# Recognition of HypA by a series of nanobody mutants

The target was the hydrogenase maturation factor HypA from unclassified Ignavibacteria: MHELSLAQEIISITEQYYSSDNNERVKSIKVKIGKLQNVLPDSLEFCFNALIQNSKMENAKMMIEHVPIKLECKNCGNISEQDGYLFACPKCGCSAITVISGNELTVSEIEFENVSNNKEVLN

The starting nanobody was: QWQLVESGGGLVQAGGSLRLSCTASGFTSGIGIMGWYRQTAGNEREWVAFILPDGRTLYADSVKGRFTISRDNAKNTVYLQMNSLKPEDTAVYYCAATDSGTFRLSWGQGTPVTVSS

Modelled complex:
Amino acid sequence: MHELSLAQEIISITEQYYSSDNNERVKSIKVKIGKLQNVLPDSLEFCFNALIQNSKMENAKMMIEHVPIKLECKNCGNISEQDGYLFACPKCGCSAITVISGNELTVSEIEFENVSNNKEVLN
Amino acid sequence: QWQLVESGGGLVQAGGSLRLSCTASGFTSGIGIMGWYRQTAGNEREWVAFILPDGRTLYADSVKGRFTISRDNAKNTVYLQMNSLKPEDTAVYYCAATDSGTFRLSWGQGTPVTVSS
Repeated sequence: MHELSLAQEIISITEQYYSSDNNERVKSIKVKIGKLQNVLPDSLEFCFNALIQNSKMENAKMMIEHVPIKLECKNCGNISEQDGYLFACPKCGCSAITVISGNELTVSEIEFENVSNNKEVLN
Repeated sequence: QWQLVESGGGLVQAGGSLRLSCTASGFTSGIGIMGWYRQTAGNEREWVAFILPDGRTLYADSVKGRFTISRDNAKNTVYLQMNSLKPEDTAVYYCAATDSGTFRLSWGQGTPVTVSS
């Protein structure tokens, strides 16, 4: 769990969607982060903001969507939401479970904006 | 536990210089990204400068060529040398840093800088 490395990865993923023929800026990025990733949101935002300065992503806003831990019981099929790391089915008590959400670390949306047609002079 | 303590702010005439310091107190395994932000009344806090763990420095356009960020890892201290100060540099300056061991972000309390014309 290294927020600097995560911010670098998010930036790298986002850069893969740039068009070479467009003068687009990134307006916002939505990132899905599962609770099992144990990410510190304010640290991730700080690292992201530092790394995007003086780049095409300058002024981009990162929005974090937190994804809860969800388990599916292999014995009875019950789906439950859990807050902790001790996993057992709340319906039947079985410890044979599948984690079906909570491990996400993905860029789910990228919003671009076009630079104006006057191509603002930049310092 | 980990705290950032700023110093060096004050009143200065336009064209003058100030050196801000920010020292991490409470021991950690190290310091990650360090940076300075500033805030004027009625506005959101804006970034001024960052120094990355690999030593790269980044500056806002409004301060390039006038401000220099540096760090002294032996003292757990970051500096902001502010030269050729202008009245628009008047703000409360905040230090921020991440702990490389816990990855927690900390902010200083802020140090006011006033540049008179």

Numbering is sequential along each chain, rather than by an antibody scheme. The site combined HypA's largely helical stretch from L40 to N54 with its N-terminal H2, E3 and L4. Target F46 lay among binder I33, Y37, F50, A96, T98 and L105. All structures and outcomes here are computed predictions, with no affinity measurements behind them.

## 1. L58D and F103V

L58D replaced a CDR2 leucine that grazed target A50, Q53 and N54. F103V replaced a CDR3 phenylalanine that rested on target H2 and hydrogen-bonded through its backbone to S43. Following both mutations, the complex showed impaired predicted binding. No reliable pose emerged, and their effects could not be separated.

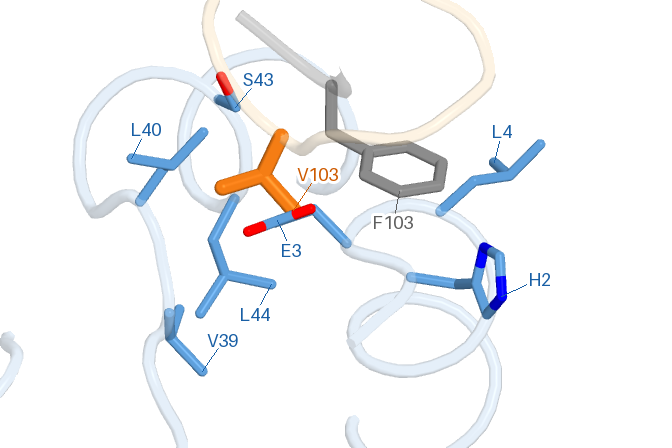
F103V overlaid on the earlier pose (old side chain gray, new orange), with target residues including H2 and S43 in blue. Only one of the repeated predictions is pictured each time, with dashes for its possible hydrogen bonds; some don't hold up in repeat predictions, and the text doesn't count them.

## 2. L105P

In CDR3, L105 lay against target D42 and F46, its backbone hydrogen-bonded to S43. Carrying L105P, the binder was predicted to bind worse than the running best. Its placement was uncertain, but proline lacks an amide hydrogen and may have disturbed that backbone contact.

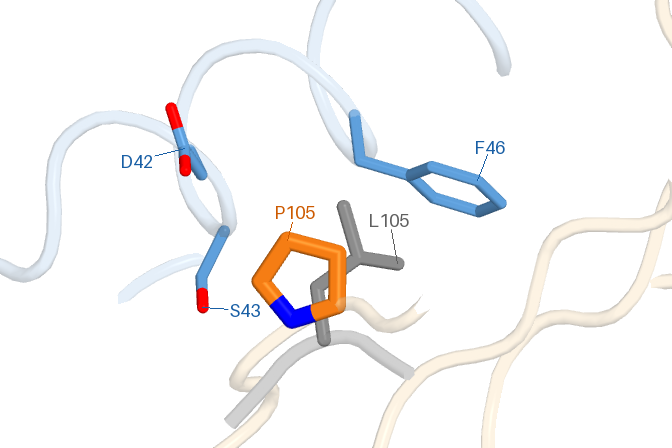
L105P with target D42, S43 and F46.

## 3. T98Q

T98 in CDR3 pressed against target F46. In modelled binding, T98Q made the binder inferior to the running best. The new contacts were unresolved; a longer glutamine perhaps crowded the target's ring.

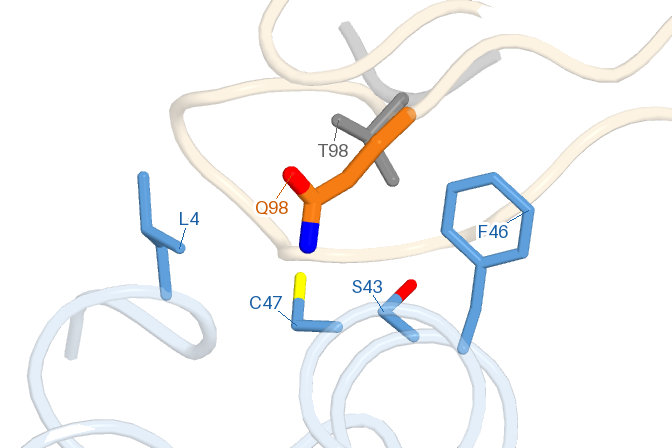
T98Q overlaid on the earlier pose, near target F46 and C47.

## 4. T102K

T102 in CDR3 only brushed target L40. The predicted outcome of T102K was a loss of binding. The mutant had no dependable pose, and the faint original contact offered no explanation.

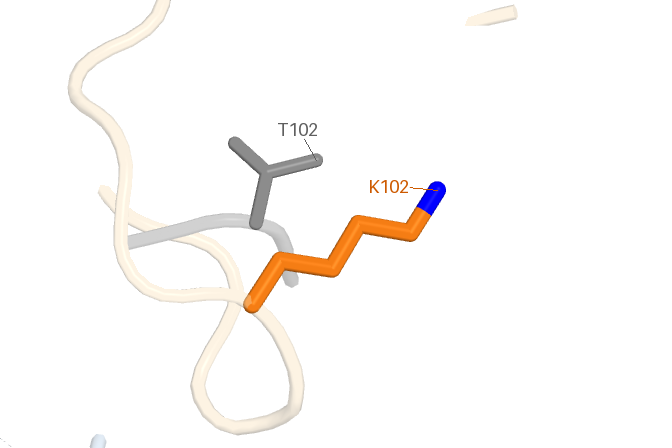
T102K, with no target residue close enough to draw.

## 5. P53R

P53 in CDR2 made marginal contact with target L4. P53R amounted to a downgrade in computed binding. The pose was uncertain, though the loop may have depended on proline's rigidity.

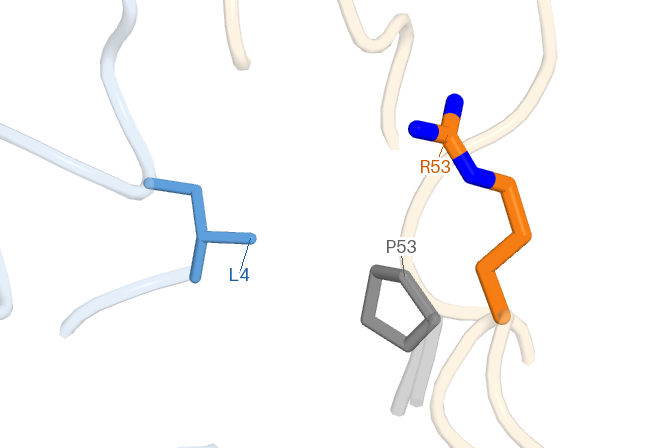
P53R overlaid on the earlier pose, near target L4.

## 6. F103Y

F103Y added a hydroxyl to the CDR3 residue that met target H2 and S43. It rendered the binder less potent than the running best in the prediction. Without a trustworthy pose, the cause remained open.

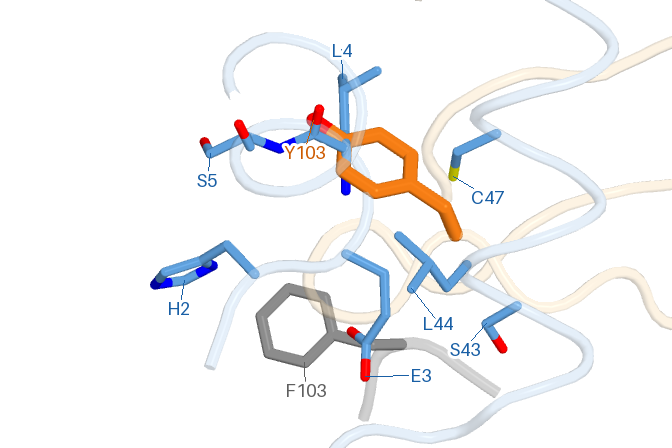
F103Y overlaid on the earlier pose, near target H2, L4 and S43.

## 7. P53N

P53N put a small polar residue where CDR2 skimmed target L4. Following this mutation, the complex showed impaired modelled binding. Its geometry was unsettled, but losses with both arginine and asparagine suggested that proline helped shape the loop.

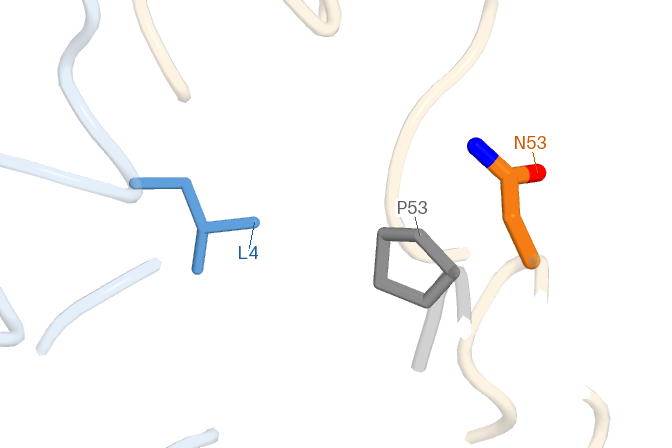
P53N overlaid on the earlier pose, near target L4.

## 8. R104F

R104 in CDR3 lightly touched target L40 and S43. Carrying R104F, the binder was expected to bind much like the running best. The ring settled against target L40 without evident net benefit, and the starting design was retained.

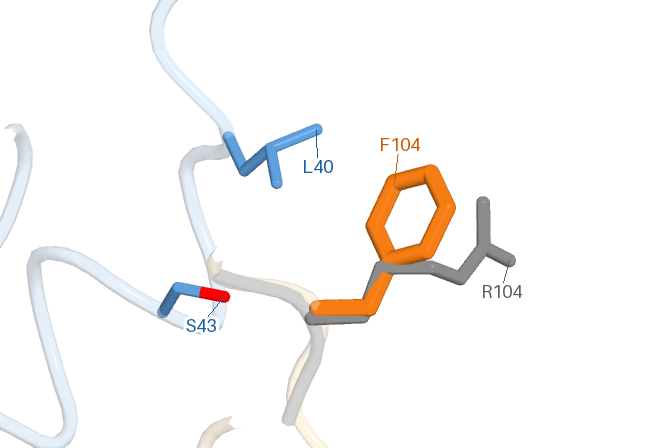
R104F with target L40 and S43.

## 9. L58S

L58S shortened the CDR2 side chain that grazed target A50, Q53 and N54. In predicted binding, it made the binder far superior to the running best, and it was carried forward.

S58 fitted against target Q53. Elsewhere, binder Y37 gained a hydrogen bond to target N49, and binder L52 reached target A50. A small, neutral, polar side chain probably suited this amide-rich edge and let neighboring residues seat more closely.

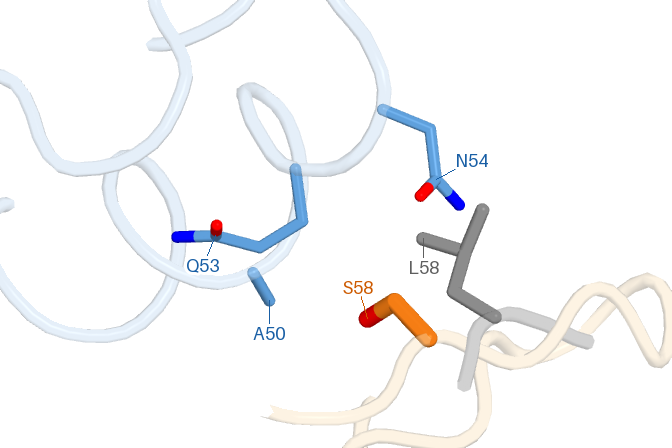
L58S with target A50, Q53 and N54.

## 10. L105V

L105V shortened the CDR3 leucine that contacted target D42, S43 and F46. The computed outcome was a large loss of binding.

Valine still touched all three, and binder R104 gained contact with target L40. However, binder F103 lost its backbone hydrogen bond to target S43, and binder L52 left target A50. Branching close to the backbone may have shifted the loop.

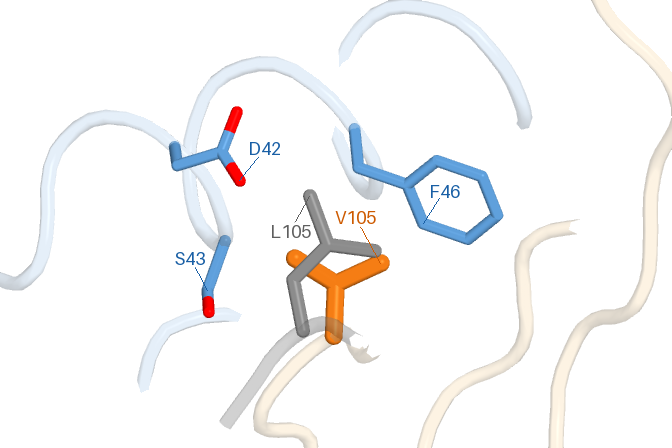
L105V with target D42, S43 and F46.

## 11. L105Y

L105Y enlarged the same leucine, which lay on target D42 and F46. This was a severe downgrade to predicted binding. The mutant could not be placed reliably; tyrosine was possibly too bulky.

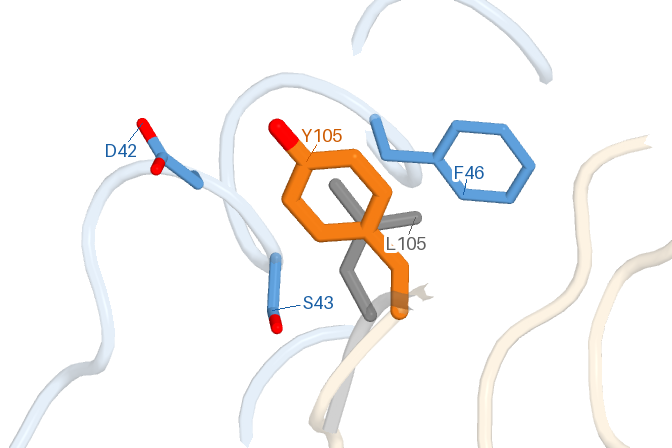
L105Y with target D42, S43 and F46.

## 12. F103D

F103D exchanged the CDR3 ring resting on target H2 for a carboxylate. It rendered the binder more potent in the model and joined S58 in the running best.

D103 kept the backbone bond to target S43, lay against E3 and hydrogen-bonded to the backbone of E3 and L4. Aspartate often caps the exposed amides at the start of a helix. That interaction plausibly outweighed both the nearby negative charge of target E3 and binder L52's lost contact with target A50.

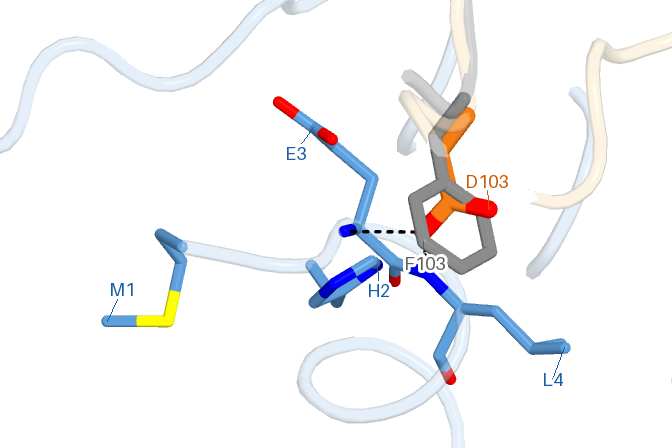
F103D with target M1, H2, E3 and L4.

## 13. I33L

I33 in CDR1 nestled against target F46, C47 and A50. Following I33L, the complex showed greatly impaired predicted binding. Leucine kept those partners, but binder D103 lost its bonds to the backbone of target E3 and L4. Altered branching apparently disturbed the fit beyond the mutated position.

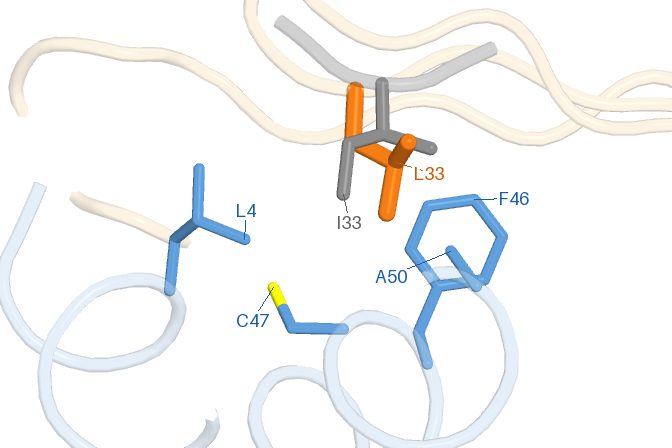
I33L with target L4, F46, C47 and A50.

## 14. L105F

Binder L105 now lay against target D42, S43 and F46. Carrying L105F, the binder was predicted to bind far worse than the running best. Phenylalanine touched the same residues but lost the backbone hydrogen bond to target S43. Together with the earlier substitutions, this suggested that leucine's shape mattered beyond its hydrophobicity.

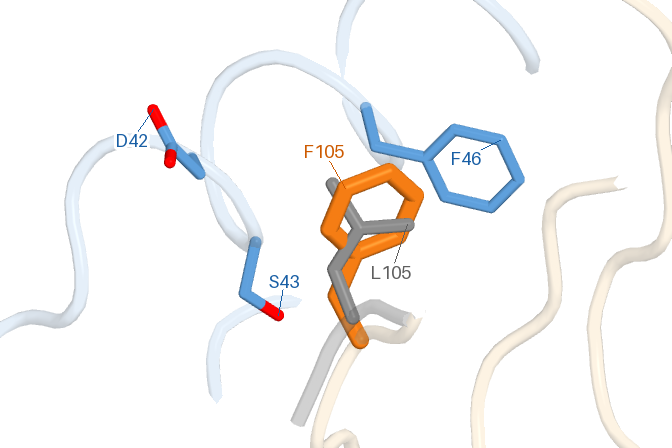
L105F with target D42, S43 and F46.

## 15. D103Y

D103Y removed the CDR3 carboxylate bonded to the backbone of target E3 and L4. In computed binding, it made the binder inferior to the running best. Tyrosine leaned on target H2 and kept the S43 bond, which presumably could not make up for the lost helix cap.

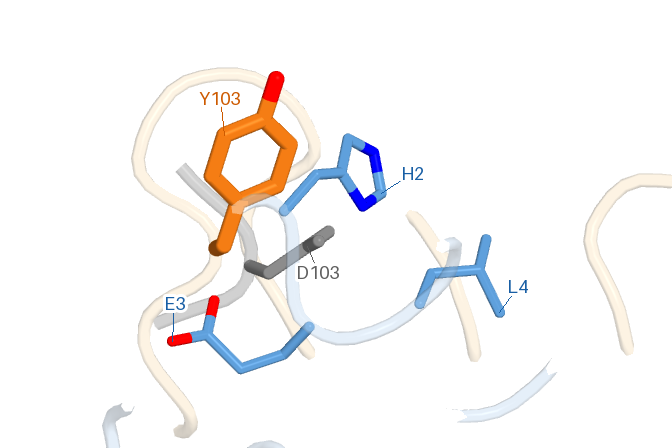
D103Y with target H2, E3 and L4.

## 16. D103T

D103T put a small, neutral residue in place of the aspartate engaging target E3 and L4. The modelled outcome was a loss of binding. Threonine touched target H2 and hydrogen-bonded to E3 and S43, but lacked aspartate's bonds to the N-terminal backbone, which seemed the more valuable interaction.

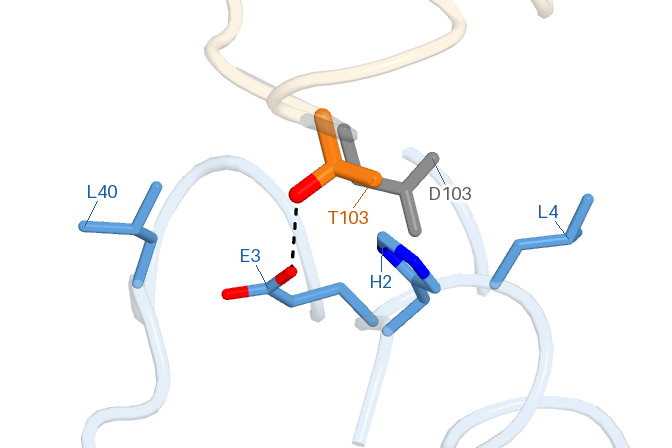
D103T with target H2, E3, L4 and L40.

## 17. F50L

F50 in CDR2 spanned target F46, N49, A50 and Q53. F50L represented a steep downgrade to predicted binding. Leucine reached only target F46 and A50, probably covering too little of the helix face.

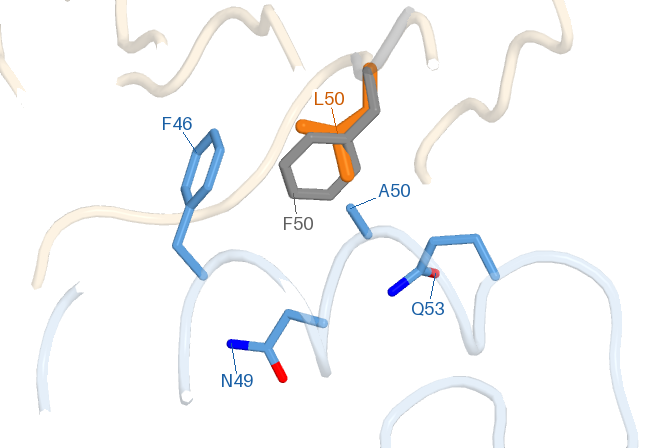
F50L with target F46, N49, A50 and Q53.

## 18. M34A and G101T

Neither M34 in CDR1 nor G101 in CDR3 touched the target consistently. Together, M34A and G101T rendered the binder more potent in the prediction, and both were kept.

A34 grazed target F46, T101 formed a backbone hydrogen bond to target H2, and binder L52 settled on target A50 and L51. Both parts of the site may have fitted better, but neither mutation was tested alone.

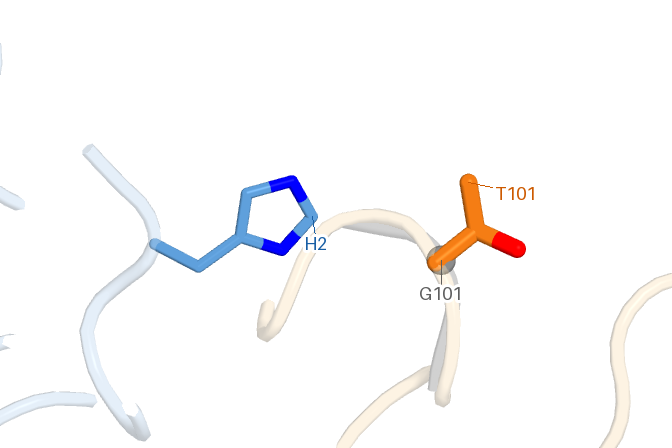
G101T with target H2.

## 19. F50W and T102D

F50W enlarged the CDR2 ring covering target F46, N49, A50 and Q53, while T102D replaced a CDR3 threonine skimming target H2 and E3. Following both mutations, the complex showed impaired predicted binding.

W50 kept the same partners, and D102 brushed only target E3. Either tryptophan's bulk or repulsion between the acids could have been responsible.

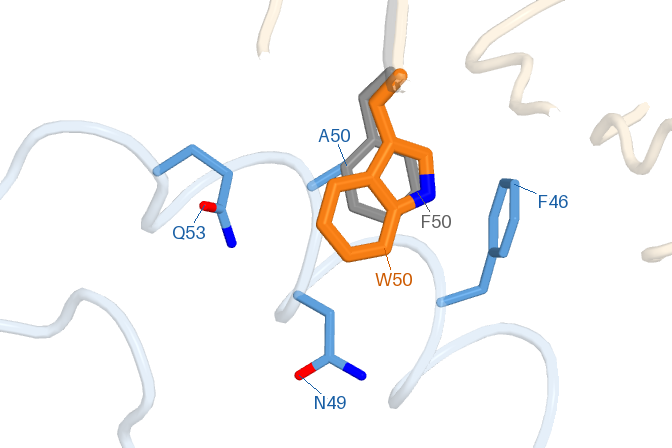
F50W with target F46, N49, A50 and Q53.

## The final design and the preferences of the site

The overall best carried M34A, L58S, G101T and F103D. It had a confidently modelled interface and was predicted to bind far better than the start.

Its sequence was: QWQLVESGGGLVQAGGSLRLSCTASGFTSGIGIAGWYRQTAGNEREWVAFILPDGRTSYADSVKGRFTISRDNAKNTVYLQMNSLKPEDTAVYYCAATDSTTDRLSWGQGTPVTVSS

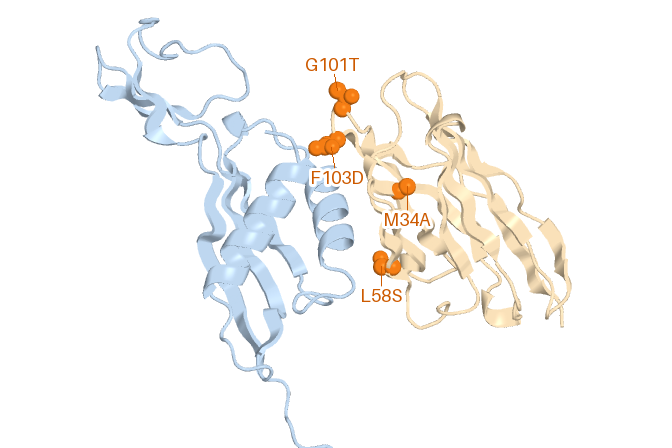
The final complex, with the target pale blue, the binder pale orange and side chains differing from the start as orange spheres.

The predictions favored a closely fitted, mostly hydrophobic surface around target F46 and A50. Binder I33, F50 and L105 were especially sensitive, and even conservative replacements brought large predicted losses. Binder Y37, A96 and T98 completed the enclosure of target F46, while binder W47, L52 and R104 extended the contact outward.

At the edges, the predictions favored short polar side chains on the binder: serine at 58 beside target Q53, and aspartate at 103 against the backbone of target E3 and L4. Binder A34 and T101 were supported only as a pair.

They argued against replacing binder P53, lengthening T98 to glutamine, placing lysine at 102 or reshaping the side chains at 33, 50 and 105. Touching the same target residues was not enough: the favored designs also preserved CDR3's hydrogen bonds to target S43 and the N-terminal backbone.